Client: The surface my antibody covers is a mostly helical patch on a DUF982 domain-containing protein from Mesorhizobium.

The target sequence is: MAPIWFVPPVFVKTETGVRHGCNNAKEALEQLKIWTRRGPRWHKAVTLCLSALEGDSIDPHIIRKAFEAAAKEANVYLSPE

The starting Fv is: VH: EVQLVESGGGVVQPGRSLRLSCAASGFTVGDDDMHWVRQAPGKGPEWVAVITSGEGNTHSADSVKGRFTISRDNSFNTLYLQMNSLGPEDTAVYYCARGVLFHYPGHSSMALSFWGQGTLVTVSS VL: QSVLTQPPSVSGAPGQRVTISCTGSSSNIIARRQIHWYQQLPGRAPKLLIFDDFARMSGVPDRFSGSKSGTSASLAITGLQTEDEAYYYCQSSVGSGLSVVFGGGTKVTVL

Backbone model:
């Protein structure tokens, strides 16, 4: 179960200011890897994404919520609208 | 399920060549930075080589540079290590591993998040 | 490039605390670079235990902890249990970050 789908996607601002939708743990990890602010929410989100990508069964809502919190911690979160 | 299965190890004479394979399943090998790491009997791990995600740029340890070549075949979802001019110092268990490259101001840091079970290469005369 | 030095062994009785040090021959490798820790159980491949100096992988008990001070990083195991008997390796990145270096490893023995 490599892809874990976020419903709805989590939107983040890229370093060029572009709106980017993250749909799964892999896409979330690719964003997390480049962020400069790495607090407790970042560590939790990375840990969950890695576990999911290693094949562990994890509720995608839990991962999505952790990633959203990490995005807010890093000040890159964009609301769906 | 995610798996990495190494194969192609065996006993070879000094000066010979050997090609190792790492069959990946549960993910696309080209999407990750993929590594070979070896571990001689009774020793710690020694990093051998990496092929980067996407473009597939390669880097290798000085101890194997010019002799070993990392490559991949995305059609078969397989990572390879071509090992030429083998010597006794190359005797080790060879692992493939998935890397995660974290970017920081002024540098990057690689963690090896998932490892195969390894294949034994023995170089003896 | 700098060598990561670990003690060859540490030991403790069940329930005790042990600490494994990881020291760089250059102050820059520990102070400026992240340290990752691996556990290698007998007959197994190494497994990522702690990344980014402090972050435990999923399934790793909170009795494992990483810390970093100056030119030294440490892995601590509290409440030592018999299943903790393994080799432990620290690891850092060098150059652009694509190349990695491992410590020589520390055997933890449970008495």
């Amino acid at each position: 179960m490599a892809p874990i789908w976020f419903v709805p996607p989590v939107f983040v601002k890229t370093e060029t200011g572009v709106r980017h939708g993250c749909n799964n743990a892999k896409e979330a990890l690719e964003q997390l890897k480049i962020w400069t602010r790495r607090g407790p929410r970042w560590h939790k989100a990375v840990t969950l994404c890695l576990s999911a990508l290693e094949g562990d069964s994890i509720d995608p809502h839990i991962i999505r919520k952790a990633f959203e919190a990490a995005a807010k911690e890093a000040n890159v979160y964009l609301s769906p609208e | 399920e995610v798996q990495l299965v190494e194969s192609g190890g065996g006993v070879v004479q000094p000066g010979r060549s050997l090609r190792l394979s790492c069959a990946a399943s549960g993910f696309t090998v080209g999407d990750d930075d993929m590594h070979w790491v070896r571990q001689a009997p009774g020793k710690g791990p020694e990093w051998v080589a990496v092929i980067t995600s996407g473009e597939g740029n390669t880097h290798s340890a000085d101890s194997v540079k010019g002799r070993f070549t990392i490559s991949r075949d995305n059609s078969f979802n397989t990572l390879y290590l071509q090992m030429n001019s083998l010597g006794p110092e190359d005797t080790a268990v060879y692992y493939c591993a998935r890397g995660v490259l974290f970017h920081y101001p002024g540098h990057s840091s690689m963690a090896l998040s998932f490892w195969g079970q390894g294949t034994l290469v023995t170089v003896s005369s | 490039q700098s060598v990561l030095t670990q003690p060859p062994s540490v030991s403790g009785a069940p329930g005790q605390r042990v600490t494994i040090s990881c020291t760089g021959s250059s102050s820059n490798i520990i102070a400026r670079r992240q340290i990752h820790w691996y556990q290698q159980l007998p007959g197994r491949a190494p497994k990522l235990l702690i990344f980014d100096d402090f972050a435990r992988m999923s399934g790793v008990p909170d009795r494992f902890s990483g810390s970093k001070s100056g030119t030294s990083a440490s892995l601590a195991i509290t409440g030592l249990q018999t299943e903790d008997e393994a080799y432990y390796y620290c690891q850092s990145s060098v150059g652009s970050g694509l190349s990695v270096v491992f410590g020589g490893g520390t055997k933890v023995t449970v008495l």

How do its heavy chain (HC) and light chain (LC) meet that patch?

Consultant: With each chain numbered sequentially, CDR-H3 lies across target Lys33, Ile34, Arg38, Trp42 and Val46. CDR-H1 meets target Lys26, and CDR-L2 follows the helix bearing target His43, Thr47 and Leu50. All the structures and binding outcomes here are computed rather than measured.

Client: What does HC Asp31→Trp do?

Consultant: Predicted binding stays about the same. This CDR-H1 position keeps its backbone hydrogen bond to target Lys26, and the indole also leans against that lysine, to no evident benefit. The starting design remains the parent, the best so far against which each candidate is compared.

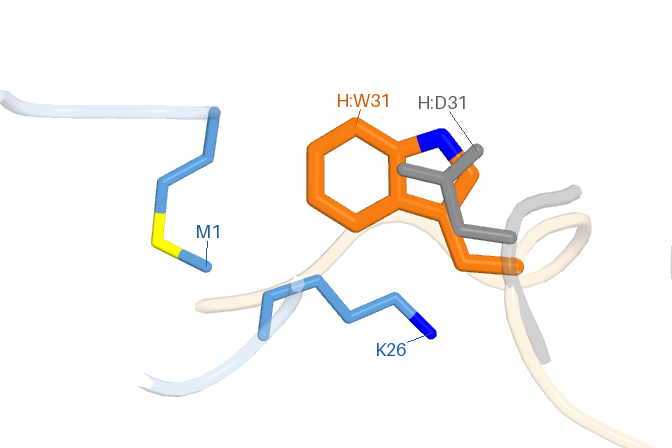
HC Asp31→Trp is shown near target Met1 and Lys26, with the old side chain gray, the new one orange and target residues blue. The close-ups each come from a single predicted structure, whose polar contacts are dashed; a bond that most other predictions lack is treated as absent in the text.

Client: And LC Ser96→Asn?

Consultant: The candidate is predicted to bind much like the parent, which stays. Neither small polar side chain makes a lasting contact with the target from this spot in CDR-L3.

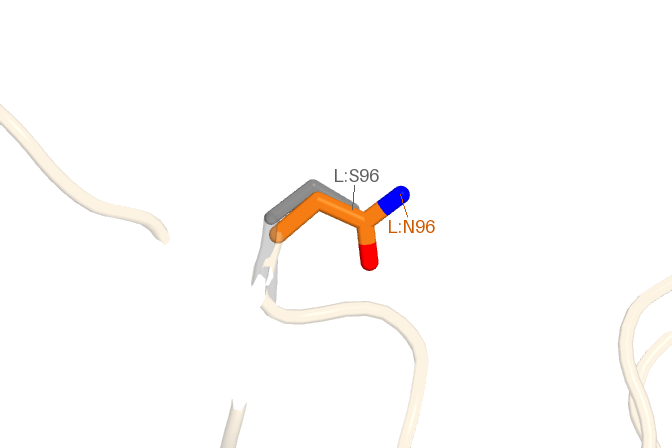
LC Ser96→Asn has no target residue close enough to draw.

Client: What about HC Leu101→Phe?

Consultant: Predicted binding is essentially unchanged, so the replacement is dropped. Leucine and phenylalanine alike only graze target Lys33 from CDR-H3. HC Asp31 loses its bond to target Lys26 and HC His103 leaves target Ile34, without apparent cost.

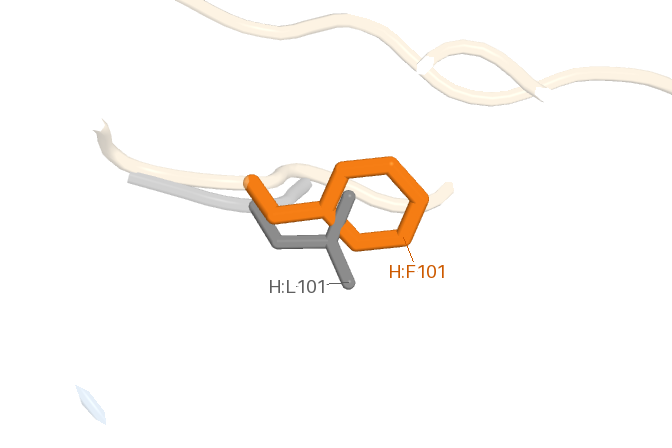
HC Leu101→Phe appears with no target residue in drawing range.

Client: How does HC Gly106→Asp fare?

Consultant: It is predicted to boost binding, and this candidate becomes the parent. Neither residue steadily touches the target, so the contacts do not explain the gain. Replacing flexible glycine may steady CDR-H3, or a negative charge may suit the basic target residues that this loop covers.

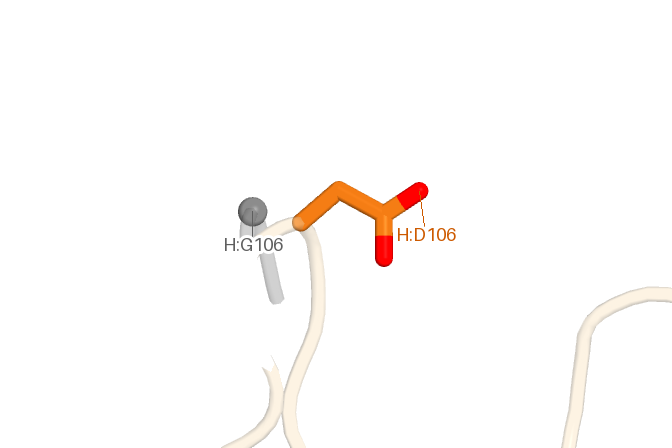
HC Gly106→Asp is shown with no target residue near enough to include.

Client: What happens with LC Phe51→Trp/Ser58→Pro?

Consultant: This candidate is predicted to bind more weakly and is set aside. Framework LC Phe51 rests against target Trp42 and Val46; tryptophan keeps those, reaches His43 and hydrogen-bonds to Thr47. In CDR-L2, proline trades serine's hydrogen bond to target Ser51 for packing against Thr47 and Ser51. HC Val2 also leaves target Gly55. The lost hydroxyl, stiffer backbone or larger ring could each be responsible.

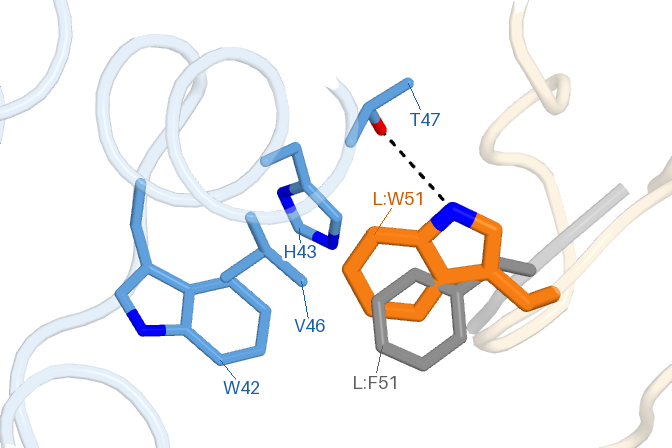
LC Phe51→Trp is shown with target Trp42, His43, Val46 and Thr47.

Client: And LC Phe51→Tyr/Asp52→Phe?

Consultant: The pair is predicted to diminish binding greatly, and the parent stays. In the parent, LC Phe51 meets target Trp42 and Val46 while LC Asp52 hydrogen-bonds to target His43. The candidate cannot be placed reliably, so its contacts are unknown. Phenylalanine cannot supply aspartate's hydrogen bond, and adjacent rings might crowd the site.

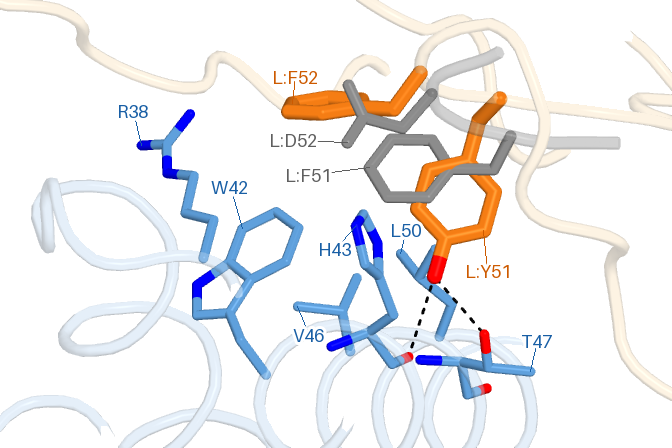
LC Phe51→Tyr/Asp52→Phe is shown with target Arg38, Trp42, His43, Val46, Thr47 and Leu50.

Client: What about LC Phe54→His/Ser58→Thr?

Consultant: The candidate is predicted to bind more tightly, and both CDR-L2 replacements enter the parent. LC Phe54 has no stable contact, whereas histidine settles against target His43. Threonine keeps a hydroxyl at LC 58, now bonding to the backbone of target Thr47 instead of to Ser51, which it still touches. Either replacement could improve the fit along this helix, but their effects are not separated.

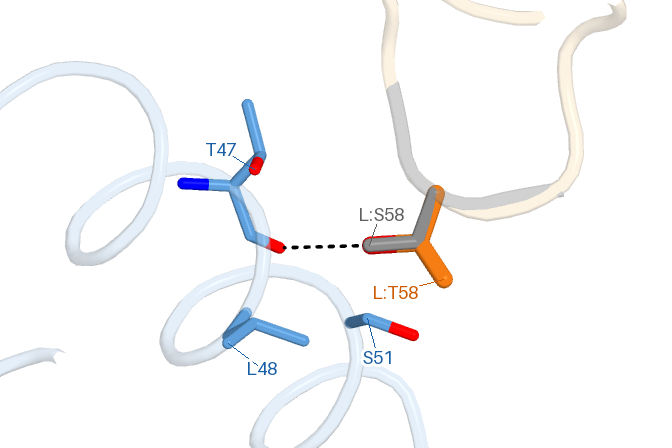
LC Ser58→Thr is shown beside target Thr47, Leu48 and Ser51.

Client: What does HC Asp31→Trp do in this parent?

Consultant: Again it makes little difference to predicted binding and is not kept. This time, side-chain packing against target Lys26 takes the place of the backbone hydrogen bond, apparently an even trade.

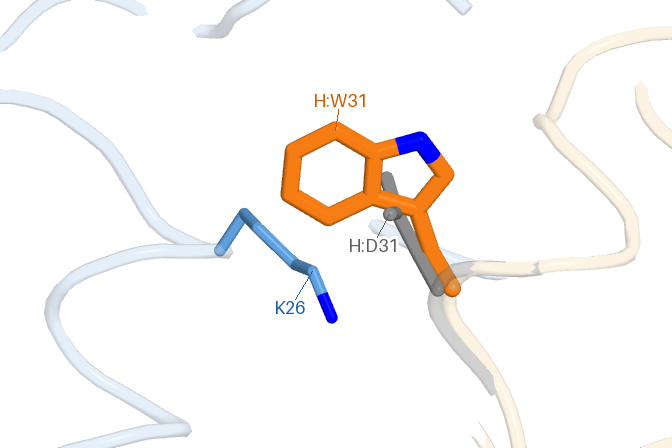
HC Asp31→Trp is shown beside target Lys26.

Client: And HC Ala111→Val?

Consultant: This replacement is predicted to boost binding and joins the parent. Neither side chain holds a target contact, but elsewhere HC Val100 gains target Leu29 and LC Met57 gains target Thr47. LC Thr58 meanwhile loses its bond to target Thr47 and its packing against Ser51. The effect looks indirect, perhaps because the branched valine braces CDR-H3.

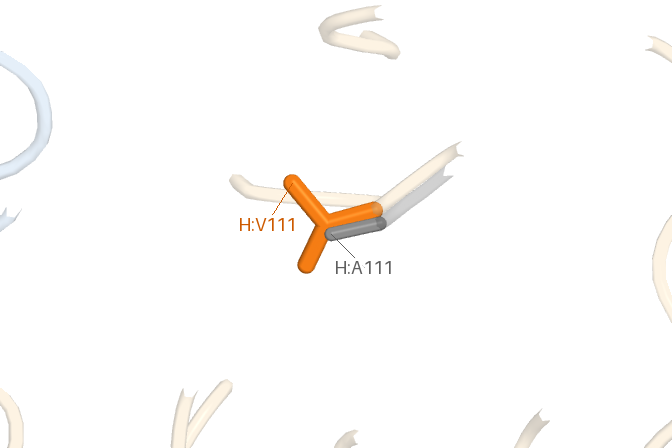
HC Ala111→Val has no target residue close enough to draw.

Client: How does HC Phe114→Tyr/LC Asp52→Leu fare?

Consultant: It is predicted to bind more weakly, so neither is kept. Either ring at HC 114, in CDR-H3, lies against target Glu54. Leucine at LC 52 gives up the hydrogen bond and packing with target His43 and touches Trp42 instead. LC Phe51 exchanges target Trp42 for Leu50, while HC Val100 loses target Lys33 and HC Phe102 loses target Leu29. Removing the polar partner of His43 is a plausible cause, though the tyrosine may contribute.

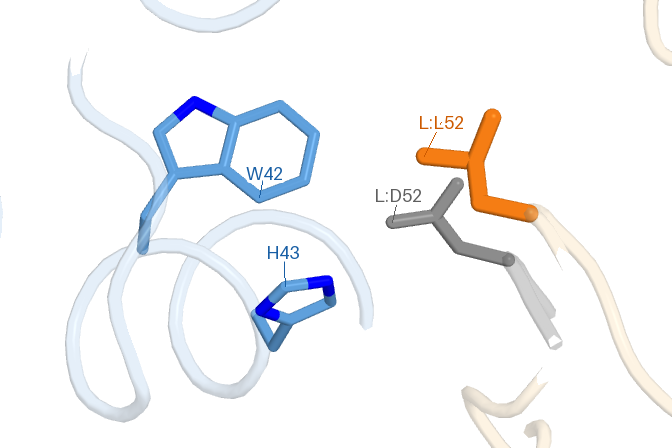
LC Asp52→Leu is shown with target Trp42 and His43.

Client: What about HC Phe102→Tyr?

Consultant: That is predicted to diminish binding sharply, and phenylalanine stays. Both rings reach from CDR-H3 to target Leu29, Lys33, Trp42 and Val46, so the contacts alone give no explanation. These residues, counting lysine's carbon chain, offer a largely nonpolar pocket. The added hydroxyl may crowd it or be buried without a partner.

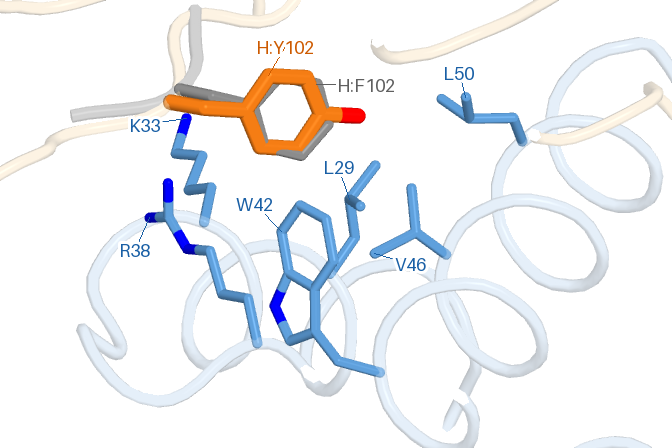
HC Phe102→Tyr is shown among target Leu29, Lys33, Arg38, Trp42, Val46 and Leu50.

Client: And HC Asp31→Leu?

Consultant: Predicted binding holds level, and the parent stands. The hydrogen bond to target Lys26 persists because it comes from the binder's backbone. Together with the tryptophan candidates, this suggests that the charge at HC 31 is dispensable.

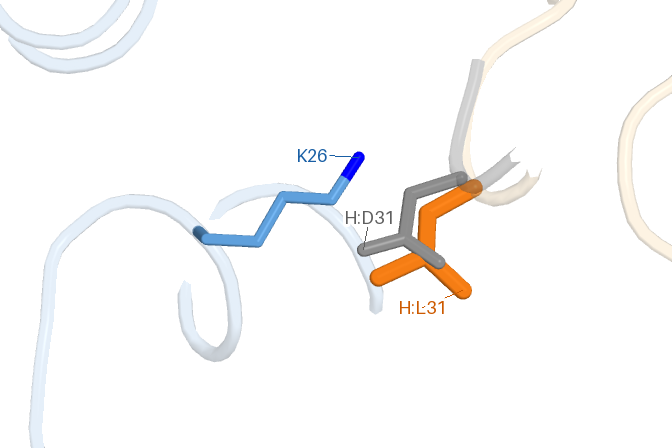
HC Asp31→Leu is shown next to target Lys26.

Client: What happens with HC Ser113→Met/LC Met57→Phe?

Consultant: The candidate is predicted to bind far more weakly and is dropped. HC Ser113, in CDR-H3, only brushes target Leu50 and Glu54, while methionine presses against Leu50. At LC 57, phenylalanine keeps target Leu50 but swaps Thr47 for Glu54. LC Thr58 regains target Ser51, and LC Phe51 loses target Trp42. Larger side chains converging on Leu50 may overfill the space, though neither can be blamed alone.

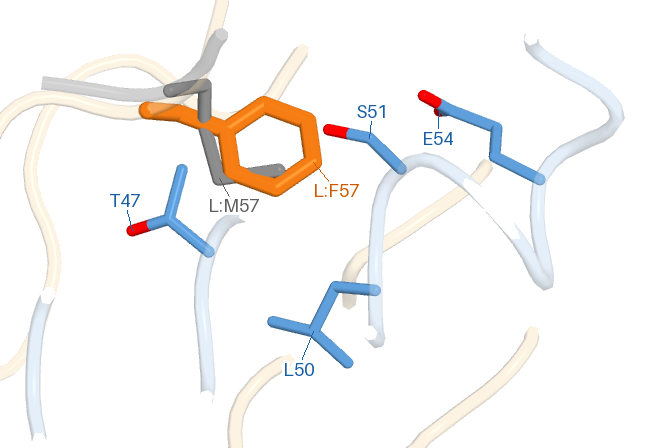
LC Met57→Phe is shown with target Thr47, Leu50, Ser51 and Glu54.

Client: And LC Phe51→Lys/Ala55→Ser?

Consultant: Together they are predicted to diminish binding, leaving the parent in place. Lysine keeps target Val46 and reaches Leu50, but lacks the ring's contacts with Trp42 and His43. LC Ala55 sits against target His43, whereas serine only skims it and Thr47. The LC Asp52 hydrogen bond and LC His54 packing with that histidine also vanish. The more polar pair seems to loosen the whole cluster around it.

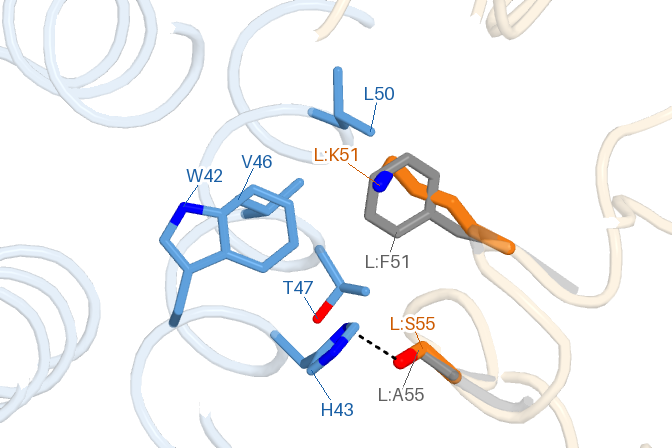
LC Phe51→Lys/Ala55→Ser is shown with target Trp42, His43, Val46, Thr47 and Leu50.

Client: What about HC Phe102→Leu/LC Phe51→Tyr?

Consultant: This one is predicted to bind more weakly and is not adopted. Leucine retains target Lys33 and Trp42 but no longer reaches Leu29 or Val46. Tyrosine leaves target Trp42, lies against Val46, Thr47 and Leu50, and hydrogen-bonds to Thr47 and the His43 backbone. HC Val100 loses target Lys33, and LC Met57 loses target Thr47. The new polar bonds may fail to repay the lost packing.

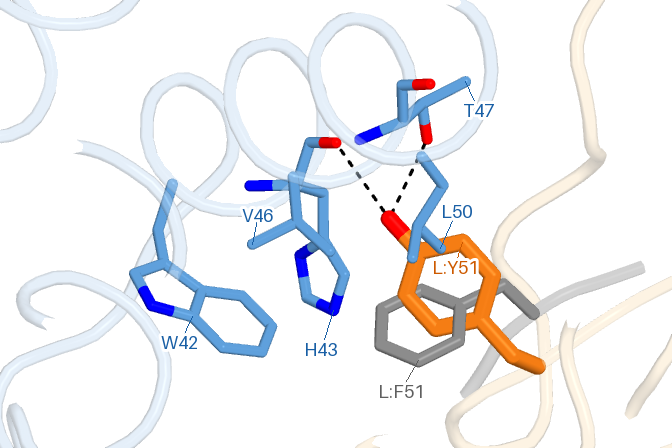
LC Phe51→Tyr is shown with target Trp42, His43, Val46, Thr47 and Leu50.

Client: How does HC Val100→Leu/LC His54→Arg fare?

Consultant: It is predicted to bind much more weakly, so the parent stays. In CDR-H3, leucine keeps valine's contacts with target Leu29 and Leu50 but loses Lys33. Arginine gives up target His43 and finds no steady partner. The salt bridge to target Lys26 also passes from HC Asp32 to HC Asp31. Either longer side chain might disturb how the loops sit.

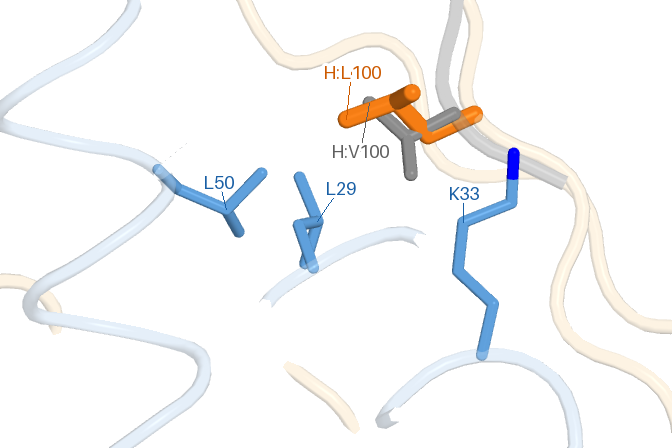
HC Val100→Leu is shown with target Leu29, Lys33 and Leu50.

Client: And HC Phe102→Thr?

Consultant: The replacement is predicted to diminish binding severely and is discarded. Threonine still touches target Lys33 and Trp42 and adds a hydrogen bond to Arg38, but loses Leu29 and Val46. Although HC Pro105 gains target Thr36, HC Val100, LC Phe51 and LC Met57 lose target Leu29, Trp42 and Thr47, respectively. Threonine is probably too small and polar for this pocket.

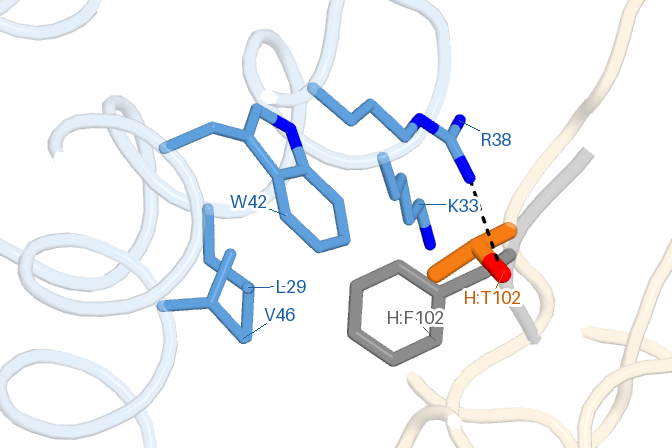
HC Phe102→Thr is shown among target Leu29, Lys33, Arg38, Trp42 and Val46.

Client: Which design comes out best overall?

Consultant: The one carrying HC Gly106→Asp/Ala111→Val and LC Phe54→His/Ser58→Thr. It is predicted to bind far more tightly than the start. Its interface is modelled with confidence, and there LC Thr58 hydrogen-bonds to target Ser51, so that residue's exact contact varies between models.

Its sequence is: VH: EVQLVESGGGVVQPGRSLRLSCAASGFTVGDDDMHWVRQAPGKGPEWVAVITSGEGNTHSADSVKGRFTISRDNSFNTLYLQMNSLGPEDTAVYYCARGVLFHYPDHSSMVLSFWGQGTLVTVSS VL: QSVLTQPPSVSGAPGQRVTISCTGSSSNIIARRQIHWYQQLPGRAPKLLIFDDHARMTGVPDRFSGSKSGTSASLAITGLQTEDEAYYYCQSSVGSGLSVVFGGGTKVTVL

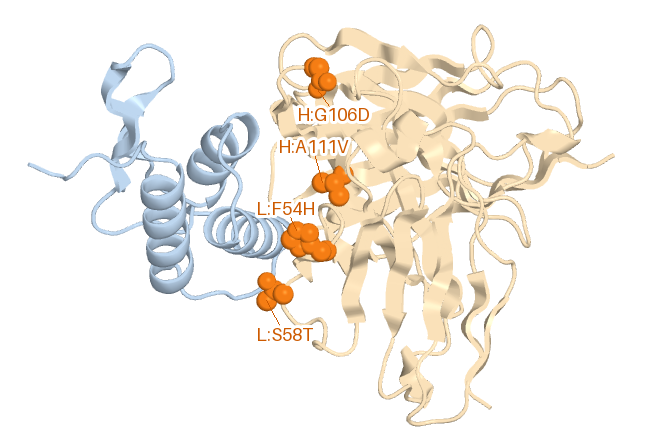
The final complex shows the target in pale blue and the binder in pale orange, with side chains that differ from the start as orange spheres.

Client: So what does this target want from a binder?

Consultant: The predictions favor a closely fitted nonpolar center with polar bonds around it. The clearest preference is phenylalanine at HC 102, against target Leu29, Lys33, Trp42 and Val46, with compact HC Val100 alongside. Around target His43 they favor LC Phe51, hydrogen-bonding Asp52, His54 and small Ala55, followed by flexible Met57 and a hydroxyl at LC 58, although that evidence comes from paired replacements.

HC Asp106 and Val111 appear to help indirectly, while HC 31 tolerates quite different side chains. The modelled bonds from HC Asp32 to target Lys26, HC Arg98 to target Leu53, and HC His103 and Tyr104 to target Arg38 look worth preserving, though no candidate replaces those residues. The predictions argue against shrinking HC Phe102 or giving it a hydroxyl, stripping target His43 of its partners, and adding bulk from both chains around target Leu50.